The target was a putative conserved secreted protein from Synechococcales.

Target sequence: MTALAVIAGTGSLAVTPLVAQAAVPAAQVRALNLARNTAVTENGGLSVYRPQPCMFQTSSGGGDCLVQNDPSGYTFQFLGGSPGWPEDGSDATTETEIQISPDGRTVDSIIYNGSPR

Starting binder: GKKKFNLHLLYEKDEKLYNIDAFQPEEGEPFEAEVDVLYADGSWEISEKEFESVEELLKKAKEAGLTLISMEIEEYEEEE

A model of the two together, with the target as the first chain:
């Protein structure tokens, strides 16, 4: 099975980071999900767009995609591409930067959404 | 502090992605999960579910015909 072989056979590539010190706050998880979903909507839906995988990394609160985390809220900055990207080796076609409120429930600003800068 | 778990599951079915973030509020308690469904047209829905166990969650997803894309289990200590 291709999916099983990818999960099992490339397990070293999918190693999940273990964070033993502190939980990612619920507000940050909400913020990550809202930012990702907003980008999917803004860029035409899953039939044409895939956000960068760090936008699905709830365990790290967005991983490298999280570029600001302070009392004013959360800012995520991430690439996007066509379906199959990035695994198919195609180029990113989109870059998105979004600020989410501190409680994780409001998009405060879509700072950028367009071609990679 | 007590050890707790975050569970991140990504499933797909029919050009939809199901992003499930579940956590256990207290050791031995049911998991509280946020189920986030992204659609092909760019719409999305968020709902909240409870699961008695990881096994129950996986079983219900399989019964619903979802294909598991990834699963991450994170252990952490909660500070008071």
């Amino acid at each position: 099975m291709t999916a099983l072989a990818v999960i099992a056979g490339t397990g070293s590539l999918a190693v999940t980071p273990l964070v033993a010190q502190a939980a990612v706050p619920a507000a940050q998880v909400r913020a990550l999900n809202l930012a990702r979903n907003t980008a999917v909507t803004e860029n035409g839906g899953l039939s044409v767009y895939r956000p960068q995988p760090c936008m699905f990394q709830t365990s790290s609160g967005g991983g490298d995609c999280l570029v600001q985390n302070d009392p004013s809220g959360y800012t995520f900055q991430f690439l996007g591409g066509s379906p199959g990207w990035p695994e198919d080796g195609s180029d990113a076609t989109t870059e998105t930067e979004i600020q989410i409120s501190p409680d994780g429930r409001t998009v405060d600003s879509i700072i950028y959404n367009g071609s990679p800068r | 502090g007590k050890k707790k778990f975050n569970l991140h599951l990504l499933y797909e079915k029919d050009e939809k992605l199901y992003n499930i973030d579940a956590f256990q509020p207290e050791e031995g308690e049911p998991f509280e999960a946020e189920v986030d469904v992204l659609y092909a047209d760019g719409s999305w829905e968020i709902s909240e579910k409870e699961f008695e166990s990881v096994e129950e969650l996986l079983k219900k997803a399989k019964e619903a015909g979802l294909t598991l894309i990834s699963m991450e289990i994170e252990e952490y200590e909660e500070e008071e």

All structures and effects described here were predicted by computation and judged at the binding interface, not measured.

The first variant was N19->S, on the binder's second strand, where the asparagine hydrogen-bonded to N33 in a target helix. The predicted effect was positive, and this became the reference, the design on which further changes were built. Serine kept the bond to N33 as the pose shifted; binder E74 gained a hydrogen bond to the backbone of target V24, while binder A40 lost its bonds to target S47. The shorter side chain may have let the sheet settle more comfortably against the helix.

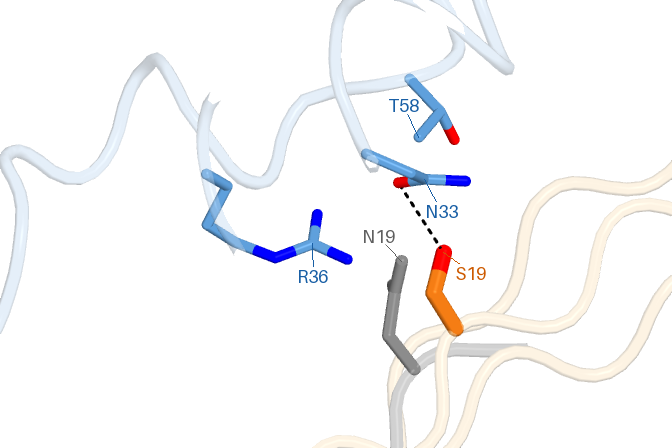
N19->S beside target N33, R36 and T58, with the old side chain in gray, the new one in orange and target residues in blue. Only one of the repeated predictions is pictured each time, with dashes for its possible hydrogen bonds; the discussion ignores those that don't recur across predictions.

N6->E/Y39->F altered the first and third strands, where N6 grazed target A23 and Y39 grazed target L46. This variant was predicted to bind far more weakly and was dropped. It could not be placed reliably on the target, so there were no new contacts to interpret, and neither change could be blamed alone.

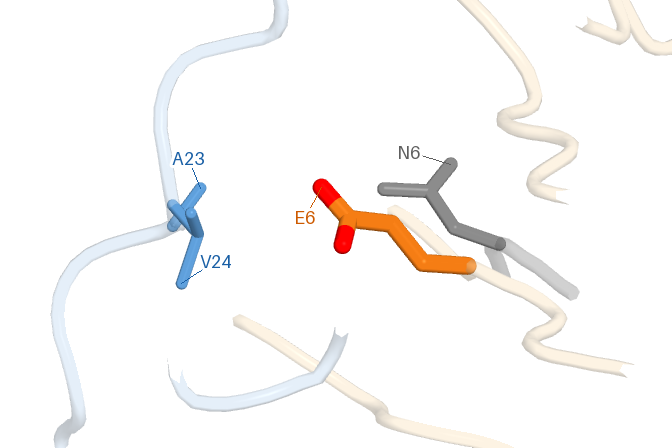
N6->E with target A23 and V24.

K4->L/P25->V replaced a first-strand lysine and a loop proline, neither in regular contact with the target. The pair was predicted to bind more tightly, and both changes entered the reference. The new residues also stayed off the target, but binder F23 now rested against target A26. Removing the proline may have freed the loop carrying F23, although the two changes were never tested apart.

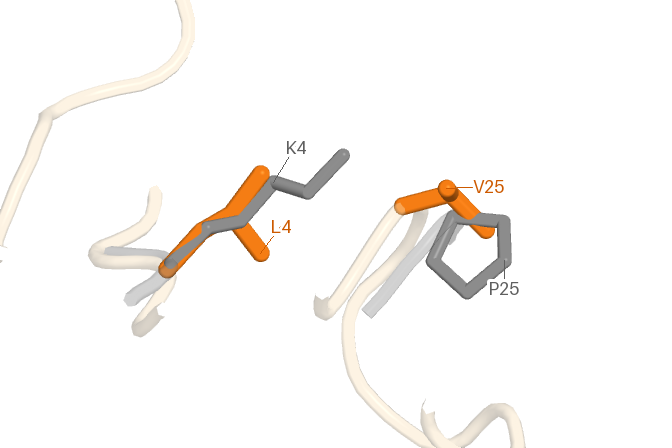
K4->L/P25->V, with the old binder laid onto the new pose and no target residue near enough to draw.

Q24->E changed another residue in that loop with no lasting target contact. Its predicted effect was positive, so it was carried forward. The glutamate did not engage the target either, but the pose moved: binder H8 met target V29, binder E15 met target S47, and binder L17 traded target L46 for R36. H8 also lost its hydrogen bond to target T58 and its contact with S59. The benefit was presumably indirect.

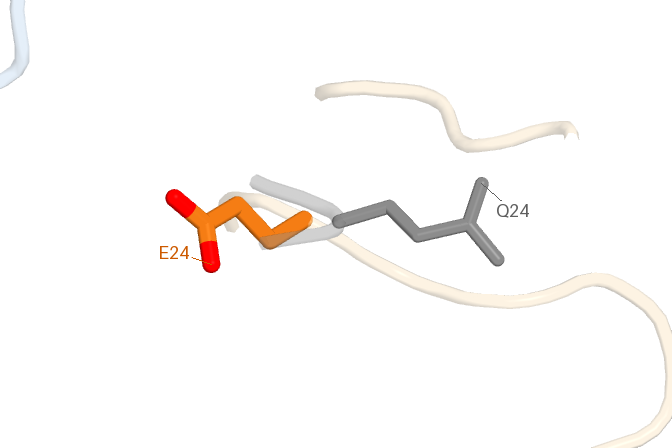
Q24->E, with no target residue within drawing range.

K49->I, on the fourth strand, replaced a lysine that made no consistent contact with the target. Binding was predicted to be weaker, and the reference stood. Isoleucine likewise stayed clear of the target, while the binder shifted and its H8 lost target V29. The local contacts did not explain that movement.

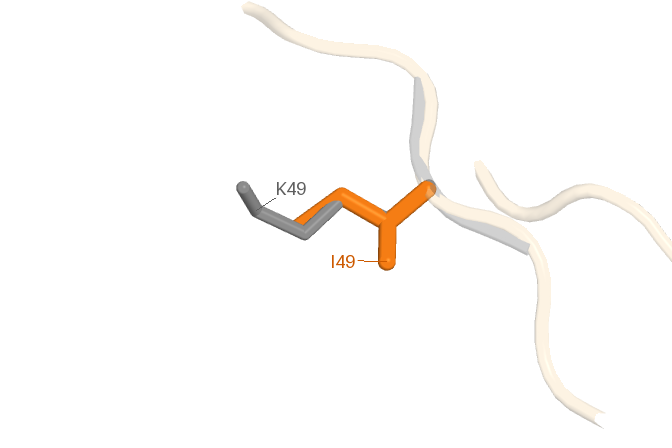
K49->I, with the old binder superimposed on the new pose and no target residue close enough to show.

D36->E lengthened a third-strand aspartate that hydrogen-bonded to target N37. The predicted effect was strongly negative, and aspartate stayed. Glutamate still bonded to N37, but in an altered pose. Most likely there was little room between sheet and helix for an extra methylene, so keeping the bond meant displacing the binder.

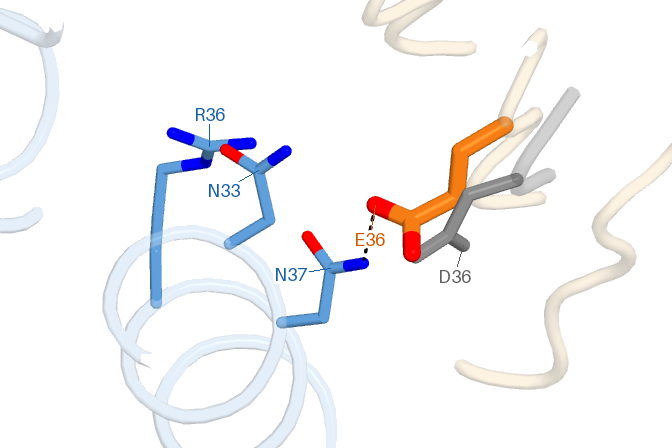
D36->E facing target N33, R36 and N37.

W44->F was on the fourth strand, where the tryptophan lay against L34 and N37 of the target helix. The variant was predicted to bind more weakly and was set aside. Phenylalanine reached the same residues, and in the shifted pose binder L38 gained target L46, while binder E15 and E72 lost their packing against target S47 and T58, respectively. The broader indole probably covered this patch better than a single ring could.

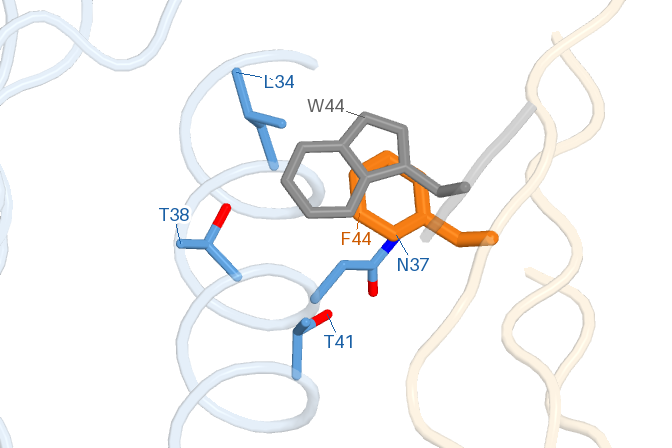
W44->F against target L34, N37, T38 and T41.

F23->S removed a loop aromatic that sat on target A26 and V29. Here the predicted effect was negative, so the reference kept phenylalanine. Serine only brushed A26. The binder moved, its L38 and A40 engaging target L46 as its E15 and E72 again lost packing. A small polar side chain was probably a poor cover for two nonpolar helix residues.

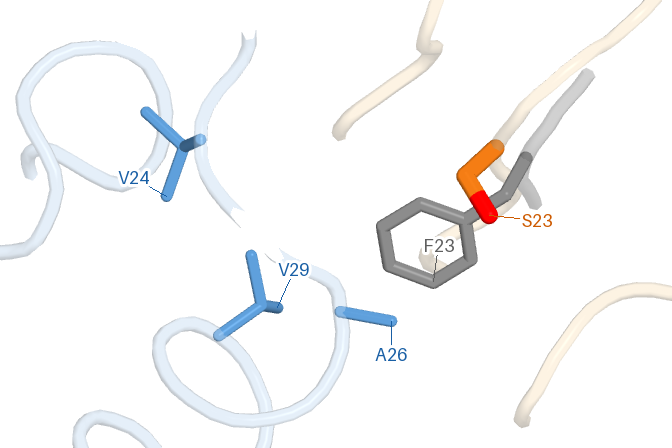
F23->S near target V24, A26 and V29.

L10->V trimmed a first-strand leucine that contacted target F56. This variant was predicted to bind more tightly and became the reference. Valine held on to F56, and as the pose adjusted binder I69 joined it there, binder L17 regained target L46, and binder E15 formed a hydrogen bond to target S47. Valine suits a strand, and its smaller bulk may have let its neighbours approach while preserving the hydrophobic contact.

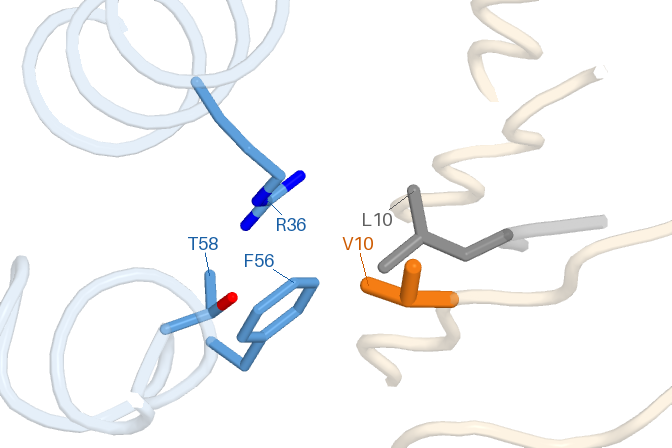
L10->V among target R36, F56 and T58.

G1->L added a side chain at the binder's N-terminus, where glycine had no stable contact with the target. Predicted binding was essentially unchanged, and the change was not kept. Although the pose shifted, leucine found no steady partner, as might be expected at a loose chain end.

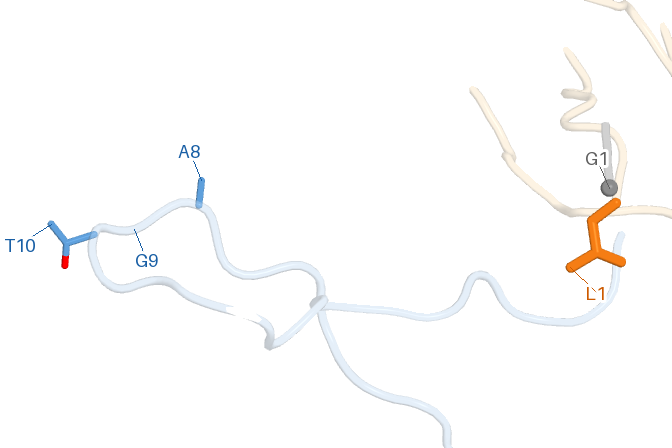
G1->L with target A8, G9 and T10.

G1->Q/E72->D combined that terminal position with one on the fifth strand. E72 lay along the target loop from Q57 to S59, hydrogen-bonding to the backbone of T58 and S59 and to the S59 side chain. The predicted effect was negative, and neither change was retained. Glutamine made no lasting contact; aspartate kept the hydrogen bonds but no longer packed against Q57 or T58. Its shorter reach was a plausible cause, given the tolerance for leucine at position 1, but no variant isolated it.

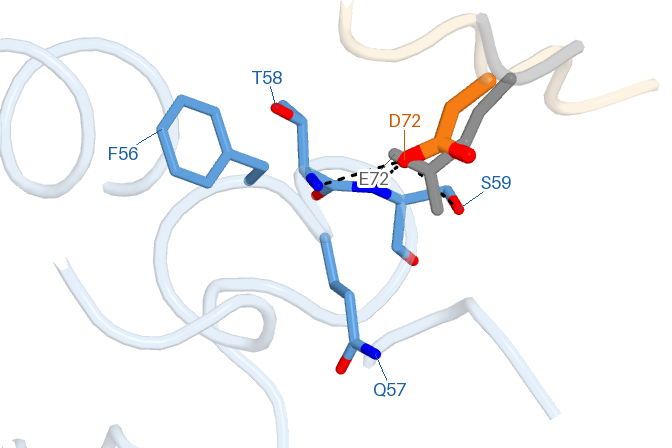
E72->D alongside target F56, Q57, T58 and S59.

E15->I replaced a loop glutamate that leaned on target S47 and hydrogen-bonded to it. The variant was predicted to bind more weakly, leaving the reference as it was. Isoleucine contacted target L46 instead, as did binder L38 and A40. Binder L17 exchanged target R36 for F56, while binder I69 and S70 lost their hold on F56. That rearrangement may have cost more than the new contacts returned.

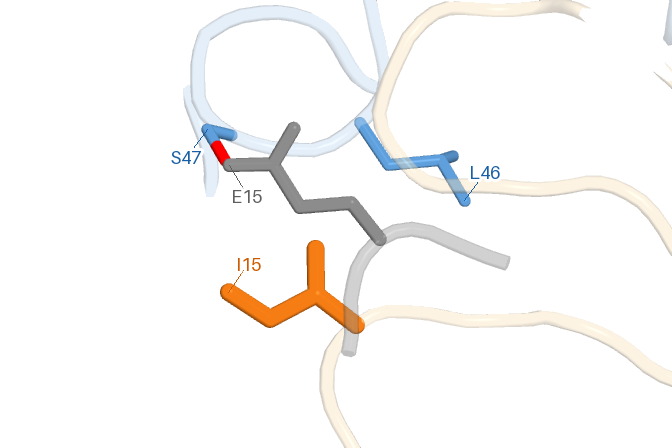
E15->I next to target L46 and S47.

V10->E put a charge on the first strand where valine met target F56. Predicted binding was far weaker, and valine remained. Glutamate only skimmed target F56 and T58. The shifted pose gave binder H8 and L17 new contacts, but binder E12 lost its salt bridge to target R50 and binder E15 left target S47. A carboxylate is costly to strip of water and was probably ill suited beside the aromatic ring, where both leucine and valine had packed.

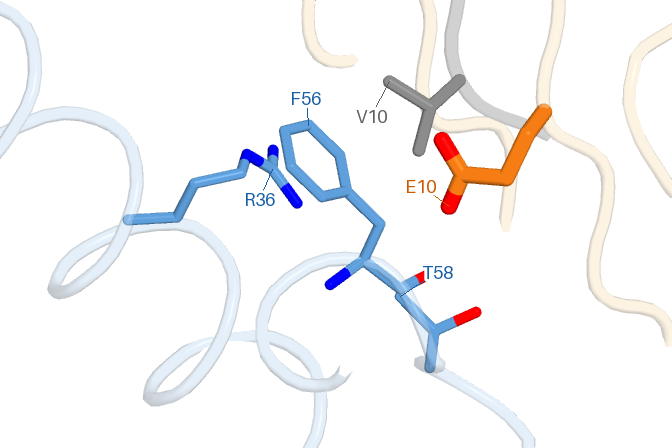
V10->E with target R36, F56 and T58.

G42->L/E74->T changed a fourth-strand glycine whose backbone hydrogen-bonded to target T41, and a fifth-strand glutamate resting on target S59. The predicted effect was sharply negative, and the pair was discarded. Leucine lost the bond and made only glancing contact with target T41 and E42, while threonine scarcely reached S59. As the binder moved, its E15 engaged target G45 and L46, but its L38 left target N37 and V40 and its E12 lost the salt bridge. Bulk at position 42 may have pushed the sheet off the helix, though the shorter residue at 74 could also have contributed.

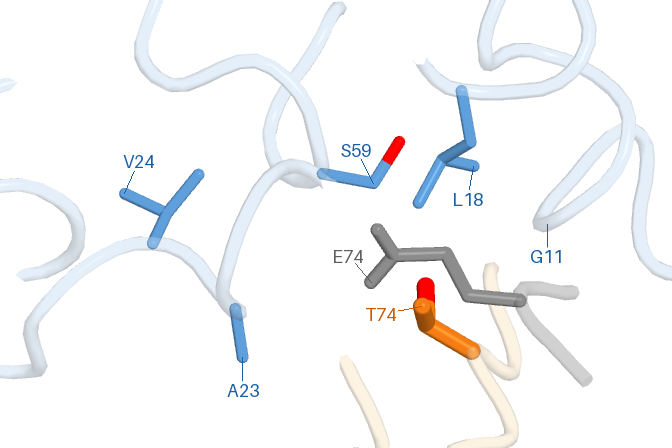
E74->T with target G11, L18, A23, V24 and S59.

E15->L returned to the loop glutamate that touched and hydrogen-bonded to target S47. The predicted effect was about neutral, and the reference kept glutamate. Leucine lay against both target L46 and S47 without the hydrogen bond. That bond therefore seemed replaceable, and isoleucine's trouble more likely came from its branching near the backbone or from leaving S47 altogether.

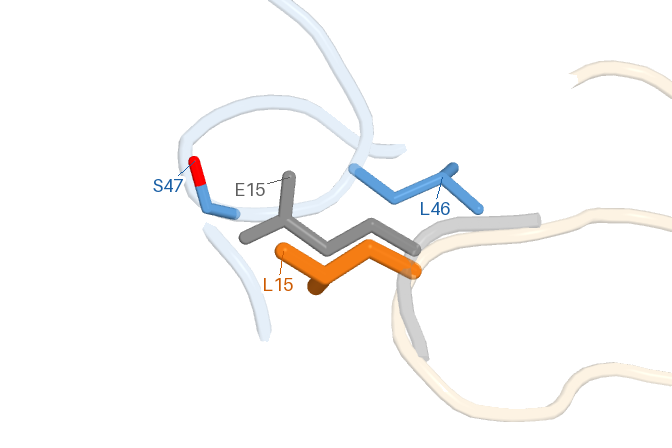
E15->L beside target L46 and S47.

H8->I replaced a first-strand histidine nestled against target V29 and T58. This variant was predicted to bind more weakly and was not adopted. Isoleucine touched the same residues, but the pose shifted, with binder L17 gaining target F56 and binder E15 losing its hydrogen bond to target S47. The flat imidazole may have fitted better, though the contacts gave no clear explanation.

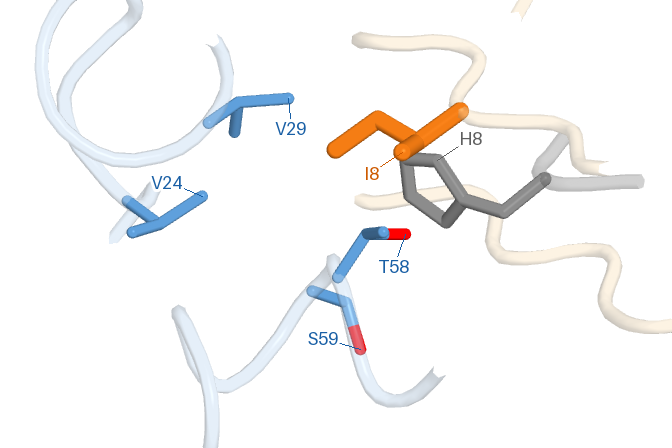
H8->I among target V24, V29, T58 and S59.

The best design overall carried K4->L/L10->V/N19->S/Q24->E/P25->V. It was predicted to bind far more tightly than the starting binder, with a confidently modelled interface.

Final binder: GKKLFNLHLVYEKDEKLYSIDAFEVEEGEPFEAEVDVLYADGSWEISEKEFESVEELLKKAKEAGLTLISMEIEEYEEEE

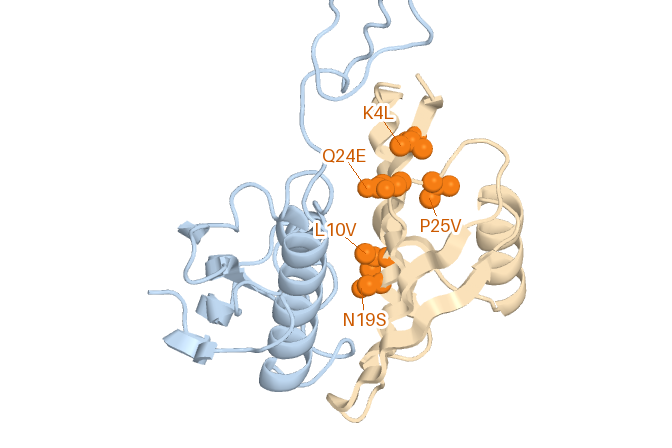
The whole final complex, with the target in pale blue, the binder in pale orange and side chains that differ from the start as orange spheres.

Against this target, the predictions favored a sheet laid across the helix from A26 to T41, with short polar side chains facing the helix's polar residues. In the final model, binder S19 bonded to target R36, binder D21 to target N33, and binder D36 to target N37, while the backbone of binder G42 bonded to target T41. Around these they favored rings and nonpolar groups: binder F23 on target A26 and V29, binder H8 on target V29 and T58, binder W44 on target L34 and N37, and binder L38 on target N37 and V40.

Beyond that helix, target F56 was best served by a compact hydrophobic residue at binder position 10, supported by binder I69 and S70. A glutamate at binder position 72 spanned target Q57 to S59, binder E12 paired with target R50, and either glutamate or leucine at binder position 15 suited target S47. The predictions argued against a negative charge facing F56, a longer acid at binder position 36, smaller residues at 23 or 44, and isoleucine at 8, 15 or 49. They also disfavored the pairs N6->E/Y39->F, G42->L/E74->T and, less severely, G1->Q/E72->D. Positions outside the interface mattered too, with the binder's L4, E24 and V25 favored despite having no steady target partner.